# Mutating a minibinder against CD209 antigen-like protein A

Target, CD209 antigen-like protein A from *Priapulus caudatus* (possibly a single domain): MMVRSITECSVVCARTQGCTGYNIEITTASRKQCELSAYSDTDVGGAIVTDNNYNFYTKVNSGECPADFVEFRGNCYYIETLNTKTWQKARDHCISMGADLVSLESPGETDFVAPQLPPSWWTGGNDVAVDTQWVWVATGRQVGMCAPIPWGPREPSGGGENYMFAKTSYLRGDDGGSYSTNYVCEKSP

Starting minibinder, 64 residues: MVYAVYLGDFKAQFKEKEDAKKLVKQILEENGIDPDKVDLDKADIYFKTGKNGNKLTLDEEPPR

Predicted structure:
């Protein structure tokens, strides 16, 4: 079908039953081809569809989040601002809800989460298994792989077991994780 | 690492940042927003389309 804008193609898909994605013609012309599809977010996993003539969009799969969780980009977040815990106790609480401590793997995720808490909150970042090698506890992926980590001055300091928490505008390591503070859990719906 | 362009409830993914930026510029122009007035490296952009507003975002994320 022909549309006047990429946004028009998005609106048509959103209003069409069974539409979960679309191809949009790469052109500067005032009208462009819009092809609706039935892809799911999981069908495009790690695969990037490339075509010199079309860009490809998929609907972000947003299942319902449990009560007390908020949704962002198809994930669910539990944002604890009242009942502070040590790192391990915070993780245990996340696990009891079918989640784990948050993995900050994109700037957009950090920009979503950080304004919703006062300064100081635990993440899943740690270097417990190998000193100075920071990983996300939920996924095992390396911290900083996609987004620069705004470490505070002289952070991470090294030595002992370290657990990552956010403070104001930067991240810090805490030796032993015994500090009691707020925290964020993350899960898929 | 991939580059994701979010438009409302939909996303497109690119291997190269410049390809993602080209798409963002086209969406801005189609919606009457001058791309030269927007920092494409930092922009969460809200604009109205018809009855509903849309959020346009360019972000970096791991492959799924």
């Amino acid at each position: 079908m022909m549309v006047r804008s990429i946004t028009e193609c998005s609106v048509v898909c959103a209003r069409t039953q069974g539409c979960t994605g679309y191809n949009i013609e790469i052109t500067t012309a005032s009208r462009k081809q819009c092809e609706l599809s039935a892809y799911s977010d999981t069908d495009v996993g790690g695969a990037i569809v490339t075509d010199n003539n079309y860009n490809f969009y998929t609907k972000v799969n947003s299942g319902e989040c449990p009560a007390d969780f908020v949704e962002f980009r198809g994930n669910c977040y539990y944002i604890e601002t009242l009942n502070t815990k040590t790192w391990q106790k915070a993780r245990d609480h996340c696990i009891s809800m079918g989640a784990d401590l948050v993995s900050l793997e994109s700037p957009g995720e950090t920009d979503f989460v950080a304004p919703q808490l006062p300064p100081s909150w635990w993440t899943g970042g740690n270097d417990v298994a190998v000193d100075t090698q920071w990983v996300w506890v939920a996924t095992g992926r390396q911290v900083g792989m996609c987004a620069p980590i705004p470490w505070g001055p002289r952070e991470p300091s090294g030595g002992g077991e370290n657990y990552m928490f956010a403070k104001t505008s930067y991240l810090r390591g805490d030796d032993g994780g015994s500090y009691s503070t707020n925290y964020v859990c993350e899960k898929s719906p | 690492m991939v580059y994701a362009v979010y438009l409302g409830d939909f996303k497109a993914q690119f291997k190269e940042k410049e390809d993602a930026k080209k798409l963002v510029k086209q969406i801005l122009e189609e919606n009457g927003i001058d791309p030269d007035k927007v920092d494409l490296d930092k922009a969460d952009i809200y604009f109205k389309t018809g009855k509903n507003g849309n959020k346009l975002t360019l972000d970096e994320e791991p492959p799924r």

The target site includes a helix bearing Ile6, Thr7 and Val11, a strand running from Asn55 to Lys59, and loops carrying Val60, Arg73 and Cys146. All structures here are computed, and effects on binding are judged from those models rather than measured. Each round mutates the template, the best design so far.

## Round 1: N54F

Due to N54F, the predicted interaction is reinforced, and the mutant becomes the template. Asn54, in the binder's fourth strand, only grazes target Thr7, whereas Phe54 rests against both Thr7 and Val11. The ring probably helps by covering their methyl groups, and the gain comes despite lost hydrogen bonds elsewhere.

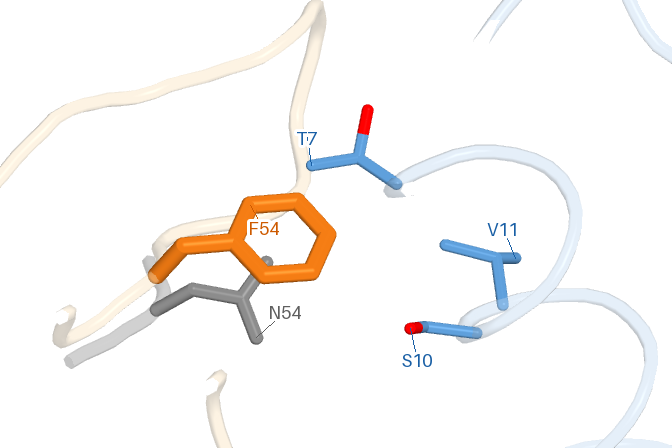
N54F beside target Thr7, Ser10 and Val11, with the old side chain gray, the new one orange and target residues blue. Each close-up shows one of several predicted models, with close polar atoms joined by dashes; some don't hold up in repeat predictions, and the text doesn't count them.

## Round 2: F10W, K11E and E30L

The sequence containing F10W, K11E and E30L is predicted to bind far more loosely. It yields no reliable complex, so only the template's contacts can be read. There, binder Phe10 nestles between the target's helix and strands, while binder Lys11 and Glu30 form salt bridges to target Asp41 and Lys32. A bulkier ring, a reversed charge or a missing carboxylate could each contribute.

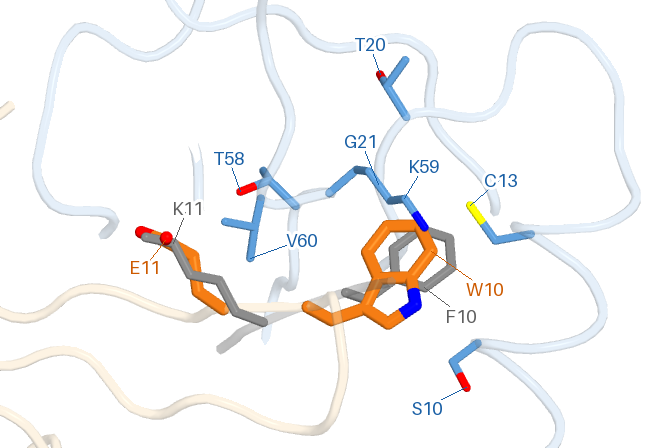
F10W and K11E near target Ser10, Cys13, Thr58 and Val60.

## Round 3: K11H, F54Q and P62Y

Together, K11H, F54Q and P62Y count as a predicted loss, with no dependable placement on the target. They alter the binder's partner for Asp41, remove the ring covering Thr7 and Val11, and replace a loop proline lying against target Glu105, Arg141 and Cys146. Round 1 makes F54Q a plausible culprit, but it is not isolated here.

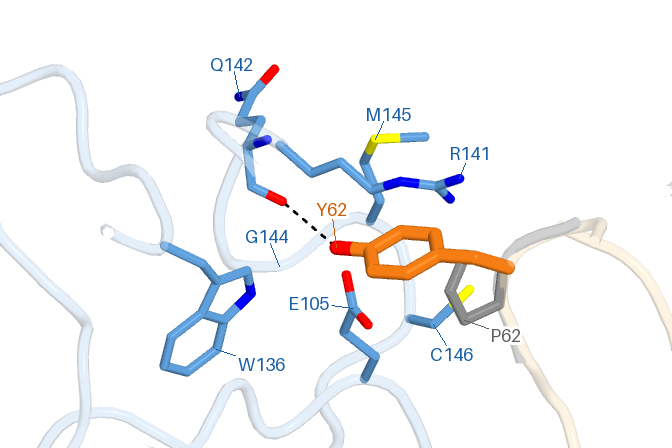
P62Y near target Glu105, Arg141 and Cys146.

## Round 4: G8S, T49S and N52I

The G8S/T49S/N52I mutant is expected to bind about as the template does, and is set aside. Binder Ser49 gains a hydrogen bond to target Thr7, Ile52 touches target Val11 as the asparagine did, and binder position 8 stays free of lasting contacts. An added hydrogen bond need not bring a net gain.

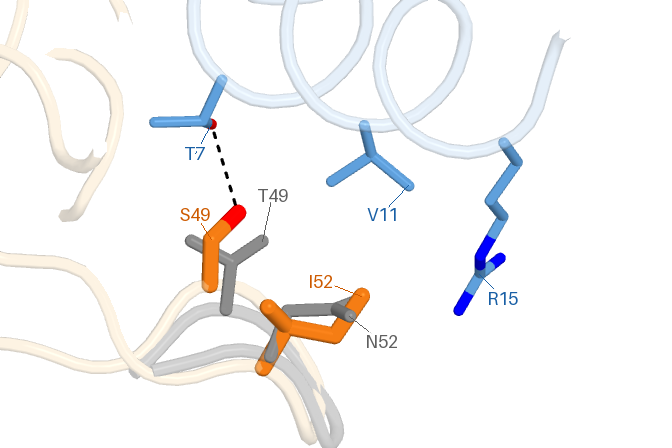
N52I and T49S beside target Thr7, Val11 and Arg15.

## Round 5: M1N, Y6W and D9W

In terms of predicted binding, M1N with Y6W and D9W is a step backward. In the template, binder Met1 leans on target Met145 and Cys146, Tyr6 lies against target Val60 and Arg73, and the Asp9 backbone hydrogen-bonds to that of Val60. Two tryptophans may crowd this region, but the mutant's placement is too uncertain to tell.

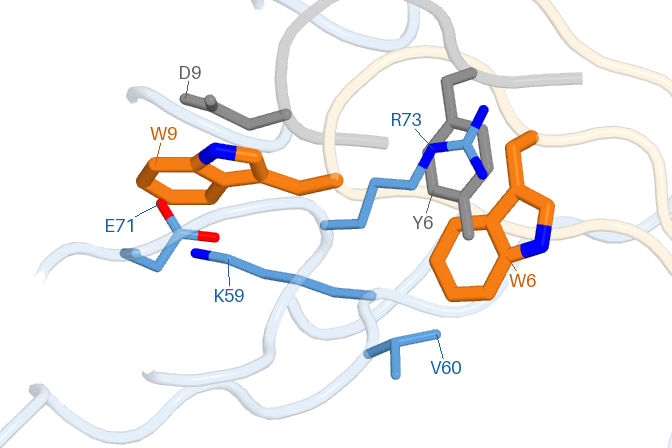
D9W and Y6W near target Lys59, Val60, Glu71 and Arg73.

## Round 6: D44N

After D44N, the binder is predicted to bind as before, and the template stands. Neither acid nor amide at this loop position holds onto the target. Hydrogen bonds appear elsewhere, to target Thr7, Arg73 and Ser106, without evident benefit.

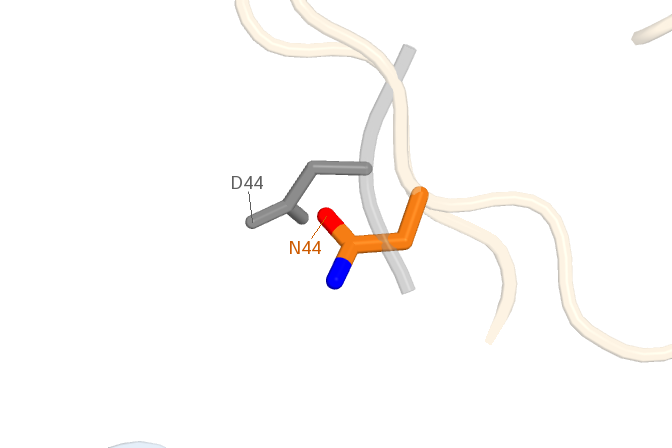
D44N, with no target residue close enough to draw.

## Round 7: Q26E

Q26E leaves the modelled interaction essentially undisturbed and is not kept. This residue of the binder's helix still touches target Ile6, but trades a hydrogen bond to the target's Thr27 backbone for a salt bridge with Lys32. The two polar interactions may be worth about the same.

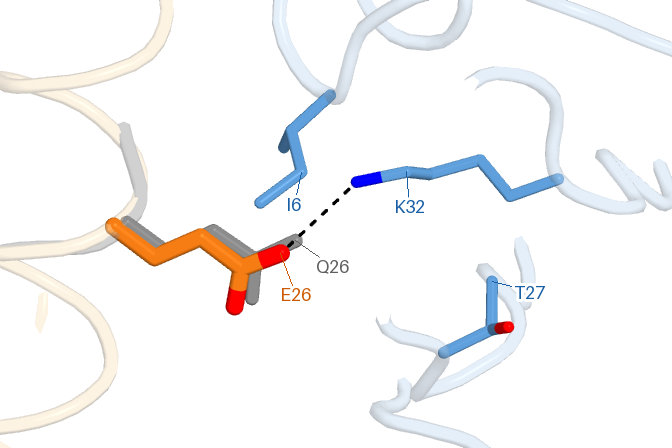
Q26E among target Ile6, Thr27 and Lys32.

## Round 8: K42N

The sequence containing K42N is expected to bind with much the same tightness, so the template stays. Binder loop position 42 has no persistent partner in either form. Elsewhere, binder Thr57 gains a hydrogen bond to target Arg73, and Lys11 loses its bridge to target Asp41, suggesting that this bridge is dispensable.

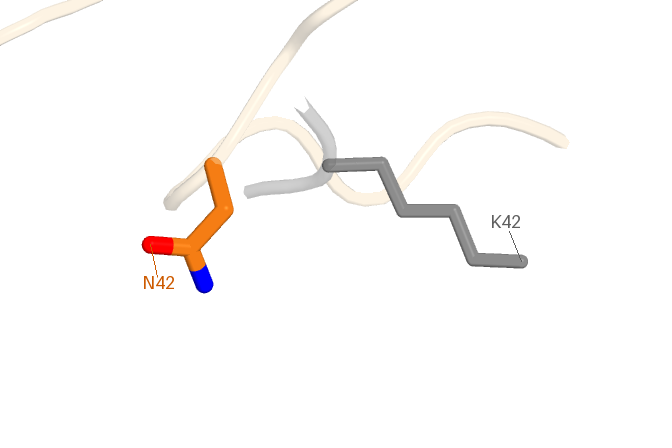
K42N, with no target residue in drawing range.

## Round 9: R64L

R64L can be called neutral for predicted binding and is not adopted. Both side chains at the binder's C-terminus merely brush target Asp41 and Gly46, so the charge appears to matter little in this template.

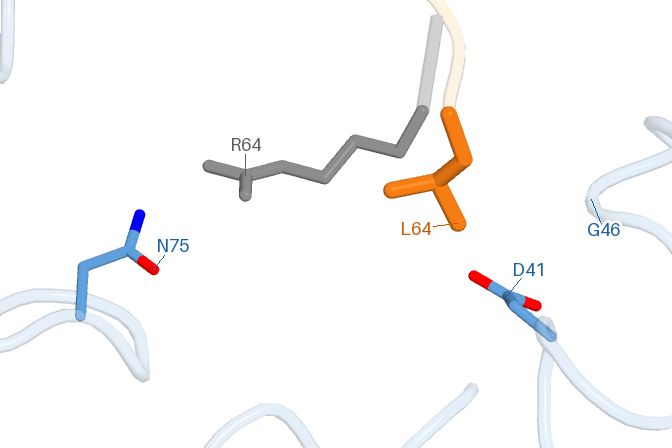
R64L near target Asp41, Gly46 and Asn75.

## Round 10: Y6L

The Y6L mutant is expected to bind less avidly than the template. In the binder's first strand, Tyr6 spans target Val60 and Arg73, while leucine hardly reaches Val60. Binder Asp59 also loses its hydrogen bond to the target's Gly108 backbone, and Pro62 leaves target Cys146. A flat aromatic ring probably suits the arginine's surface better than a short, branched chain.

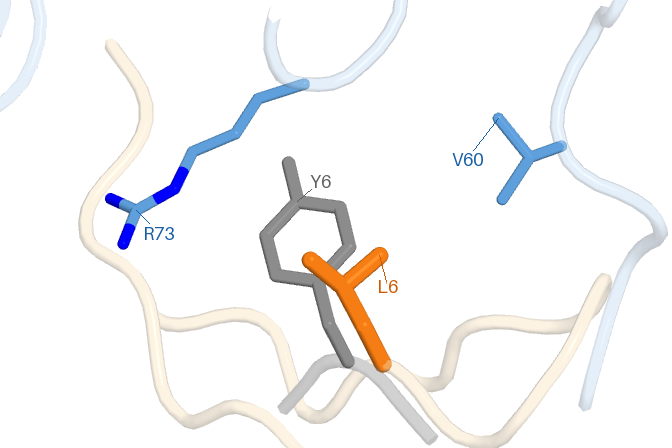
Y6L beside target Val60 and Arg73.

## Round 11: F47K, N52V and D59G

For predicted binding, F47K with N52V and D59G is a setback. Binder positions 47 and 52 lose touch with target Thr7 and Val11. Glycine at 59 forfeits the aspartate's salt bridge to target Arg73 and its hydrogen bond to Gly108. New contacts from binder Tyr6 and Thr57 apparently fail to compensate, though the loss cannot be assigned to one mutation.

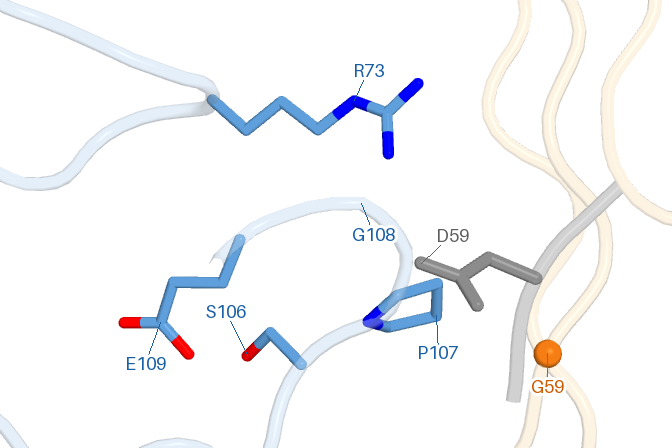
D59G near target Arg73, Pro107 and Gly108.

## Round 12: L7Q, F10W and Q13S

After L7Q, F10W and Q13S, the binder is predicted to bind more loosely. Binder Gln7 gives up contact with target Thr7 for a hydrogen bond to Tyr57, and Ser13 settles against target Ile48. Trp10 keeps most of the phenylalanine's neighbors but exchanges target Ala14 for Thr20. Binder residues 47, 52 and 54 also lose contacts with Thr7 or Val11, so a weaker hold on the target helix may explain the decline.

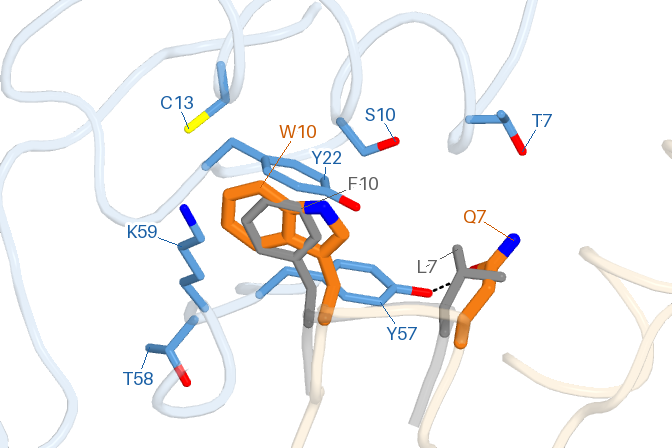
F10W and L7Q near target Thr7, Ser10, Cys13, Tyr22 and Tyr57.

## Round 13: L23A, T49S and N52I

Due to L23A, T49S and N52I, the predicted interaction is greatly reinforced, and all three enter the template. Ser49 and Ile52 again engage target Thr7 and Val11. In the binder's helix, Leu23 presses on target Tyr57, whereas alanine only skims Ile6, Asn55 and Tyr57.

T49S and N52I were neutral alongside G8S in round 4, which points toward L23A, although it is never tested alone. A smaller side chain may let the surfaces settle together, but the contacts do not explain so large a gain.

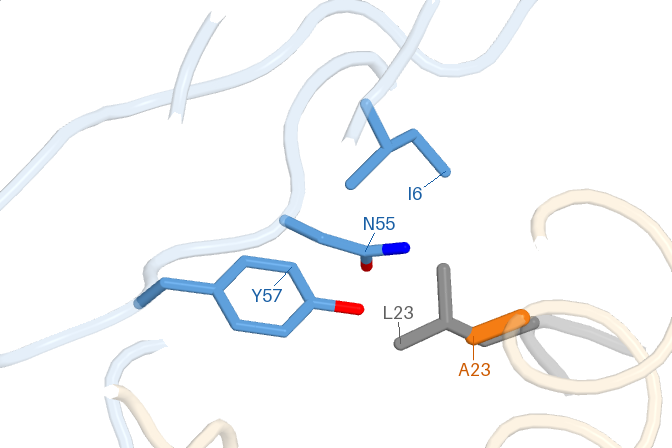
L23A near target Ile6, Asn55 and Tyr57.

## Round 14: D9S

The sequence containing D9S is predicted to bind more loosely. This binder loop residue keeps its backbone hydrogen bond to target Val60, and Asp59 even gains one to target Ser106. The contacts leave the loss unexplained; aspartate may help shape the loop.

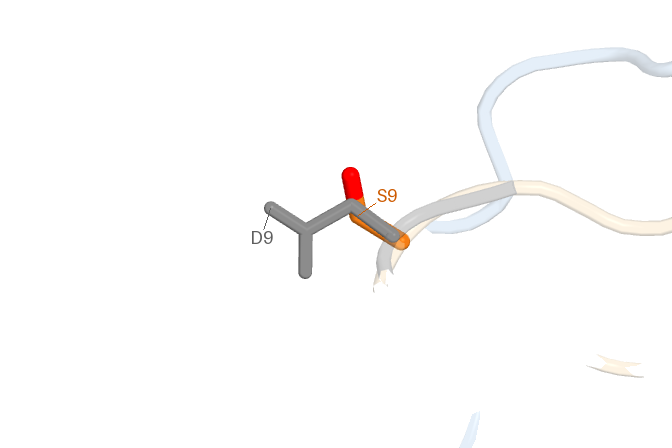
D9S, with no target residue near enough to be shown.

## Round 15: G8S, K11R and G53E

G8S, K11R and G53E together are a predicted winner and form the new template. Binder Arg11 keeps the backbone hydrogen bond to target Thr58 and the contact with Val60, but lacks the bridge to Asp41. Ser8 and Glu53, like the glycines they replace, have no regular target partner.

Farther away, binder Glu61 gains a salt bridge to target Arg73 and Arg64 bonds to its backbone, while Ser49 loses its bond to Thr7. The benefit may be indirect, and no single mutation can claim it.

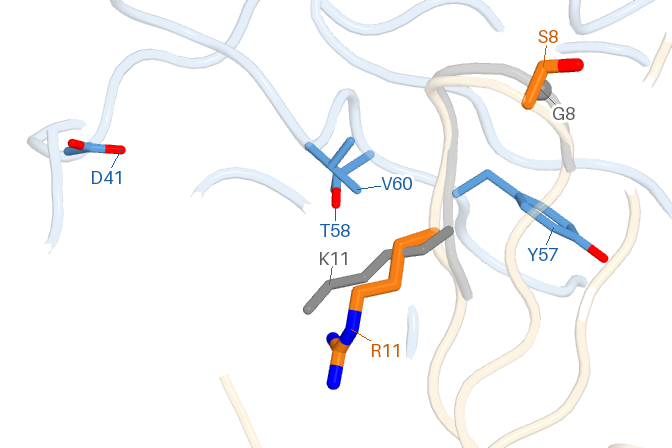
K11R and G8S near target Asp41, Tyr57, Thr58 and Val60.

## Round 16: E30V, E60D and R64F

The E30V/E60D/R64F mutant is expected to bind far less avidly than the template. Binder Val30 still touches target Ser5, but cannot replace the glutamate's hydrogen bond to the Ile6 backbone or its salt bridge to Lys32. Nearby, binder Gln26 lets go of target Ile6 and Thr27. The shorter Asp60 misses target Cys146, and Phe64 loses the bond to Arg73. Weakening two separate regions at once plausibly accounts for the large drop.

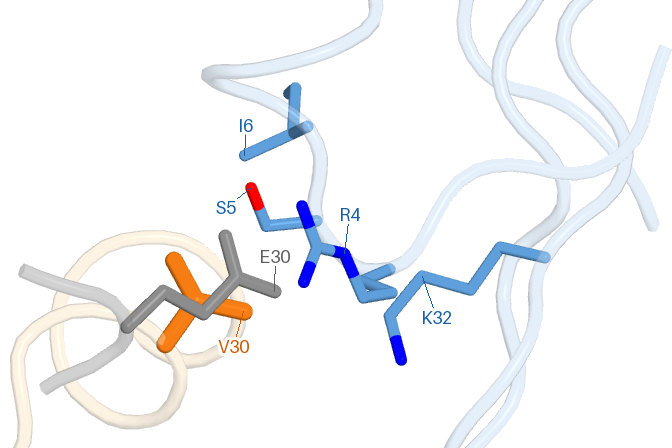
E30V near target Arg4, Ser5, Ile6 and Lys32.

## Round 17: V5I, R11Q and F14L

In terms of predicted binding, V5I with R11Q and F14L is a long step backward, and no trustworthy complex emerges. In the template, binder Val5 lies at the edge of target Tyr57, Arg11 pairs with Thr58, and Phe14 rests on Asn55. The mutations may disturb how the binder's first two strands meet the target, but their separate effects are unknown.

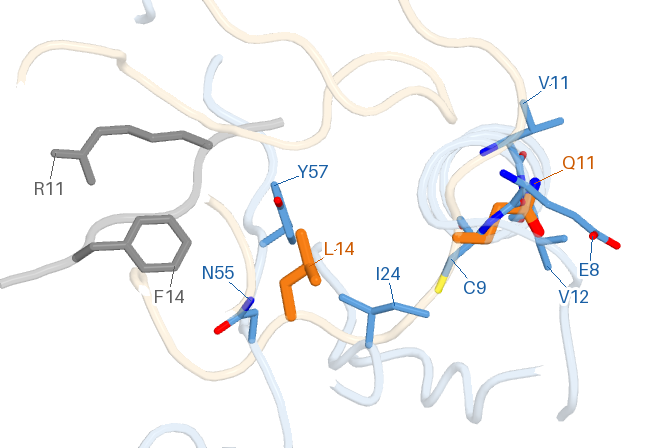
R11Q and F14L, overlaid on the template's pose, with target residues including Val11, Asn55 and Tyr57.

## What this target wants from a binder

The best design is the round 15 template: MVYAVYLSDFRAQFKEKEDAKKAVKQILEENGIDPDKVDLDKADIYFKSGKIEFKLTLDEEPPR

It carries G8S, K11R, L23A, T49S, N52I, G53E and N54F. Its interface is modelled with confidence, and it is predicted to bind far better than the starting design.

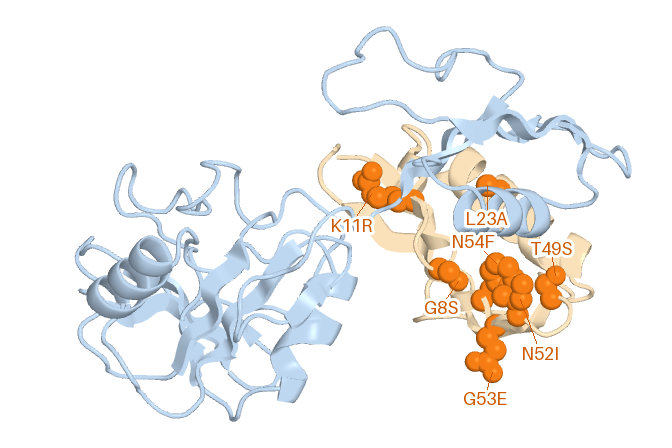
The final complex, with the target pale blue, the binder pale orange and the mutated side chains as orange spheres.

The predictions favor nonpolar cover for target Thr7 and Val11, supplied by binder Leu7, Phe47, Ile52 and Phe54, and an aromatic Tyr6 across target Val60 and Arg73. Single mutations directly support Phe54, Tyr6 and Asp9, whose backbone joins that of binder residue 11 in pairing with the target.

With less certainty, since these positions changed only in combinations, the models favor phenylalanine at binder position 10 between the target's helix and strands, a long basic side chain at 11, and a small one at 23. They also favor keeping the binder's carboxylates, Glu30 toward target Lys32 and Asp59 toward Arg73, which Glu61 also reaches.

The changes to avoid, by these predictions, are leucine at binder position 6, serine at 9 and, more tentatively, tryptophan at 10 or removal of the acids at 30 and 59. Neutralizing the loop charges at 42 and 44 offers no predicted gain.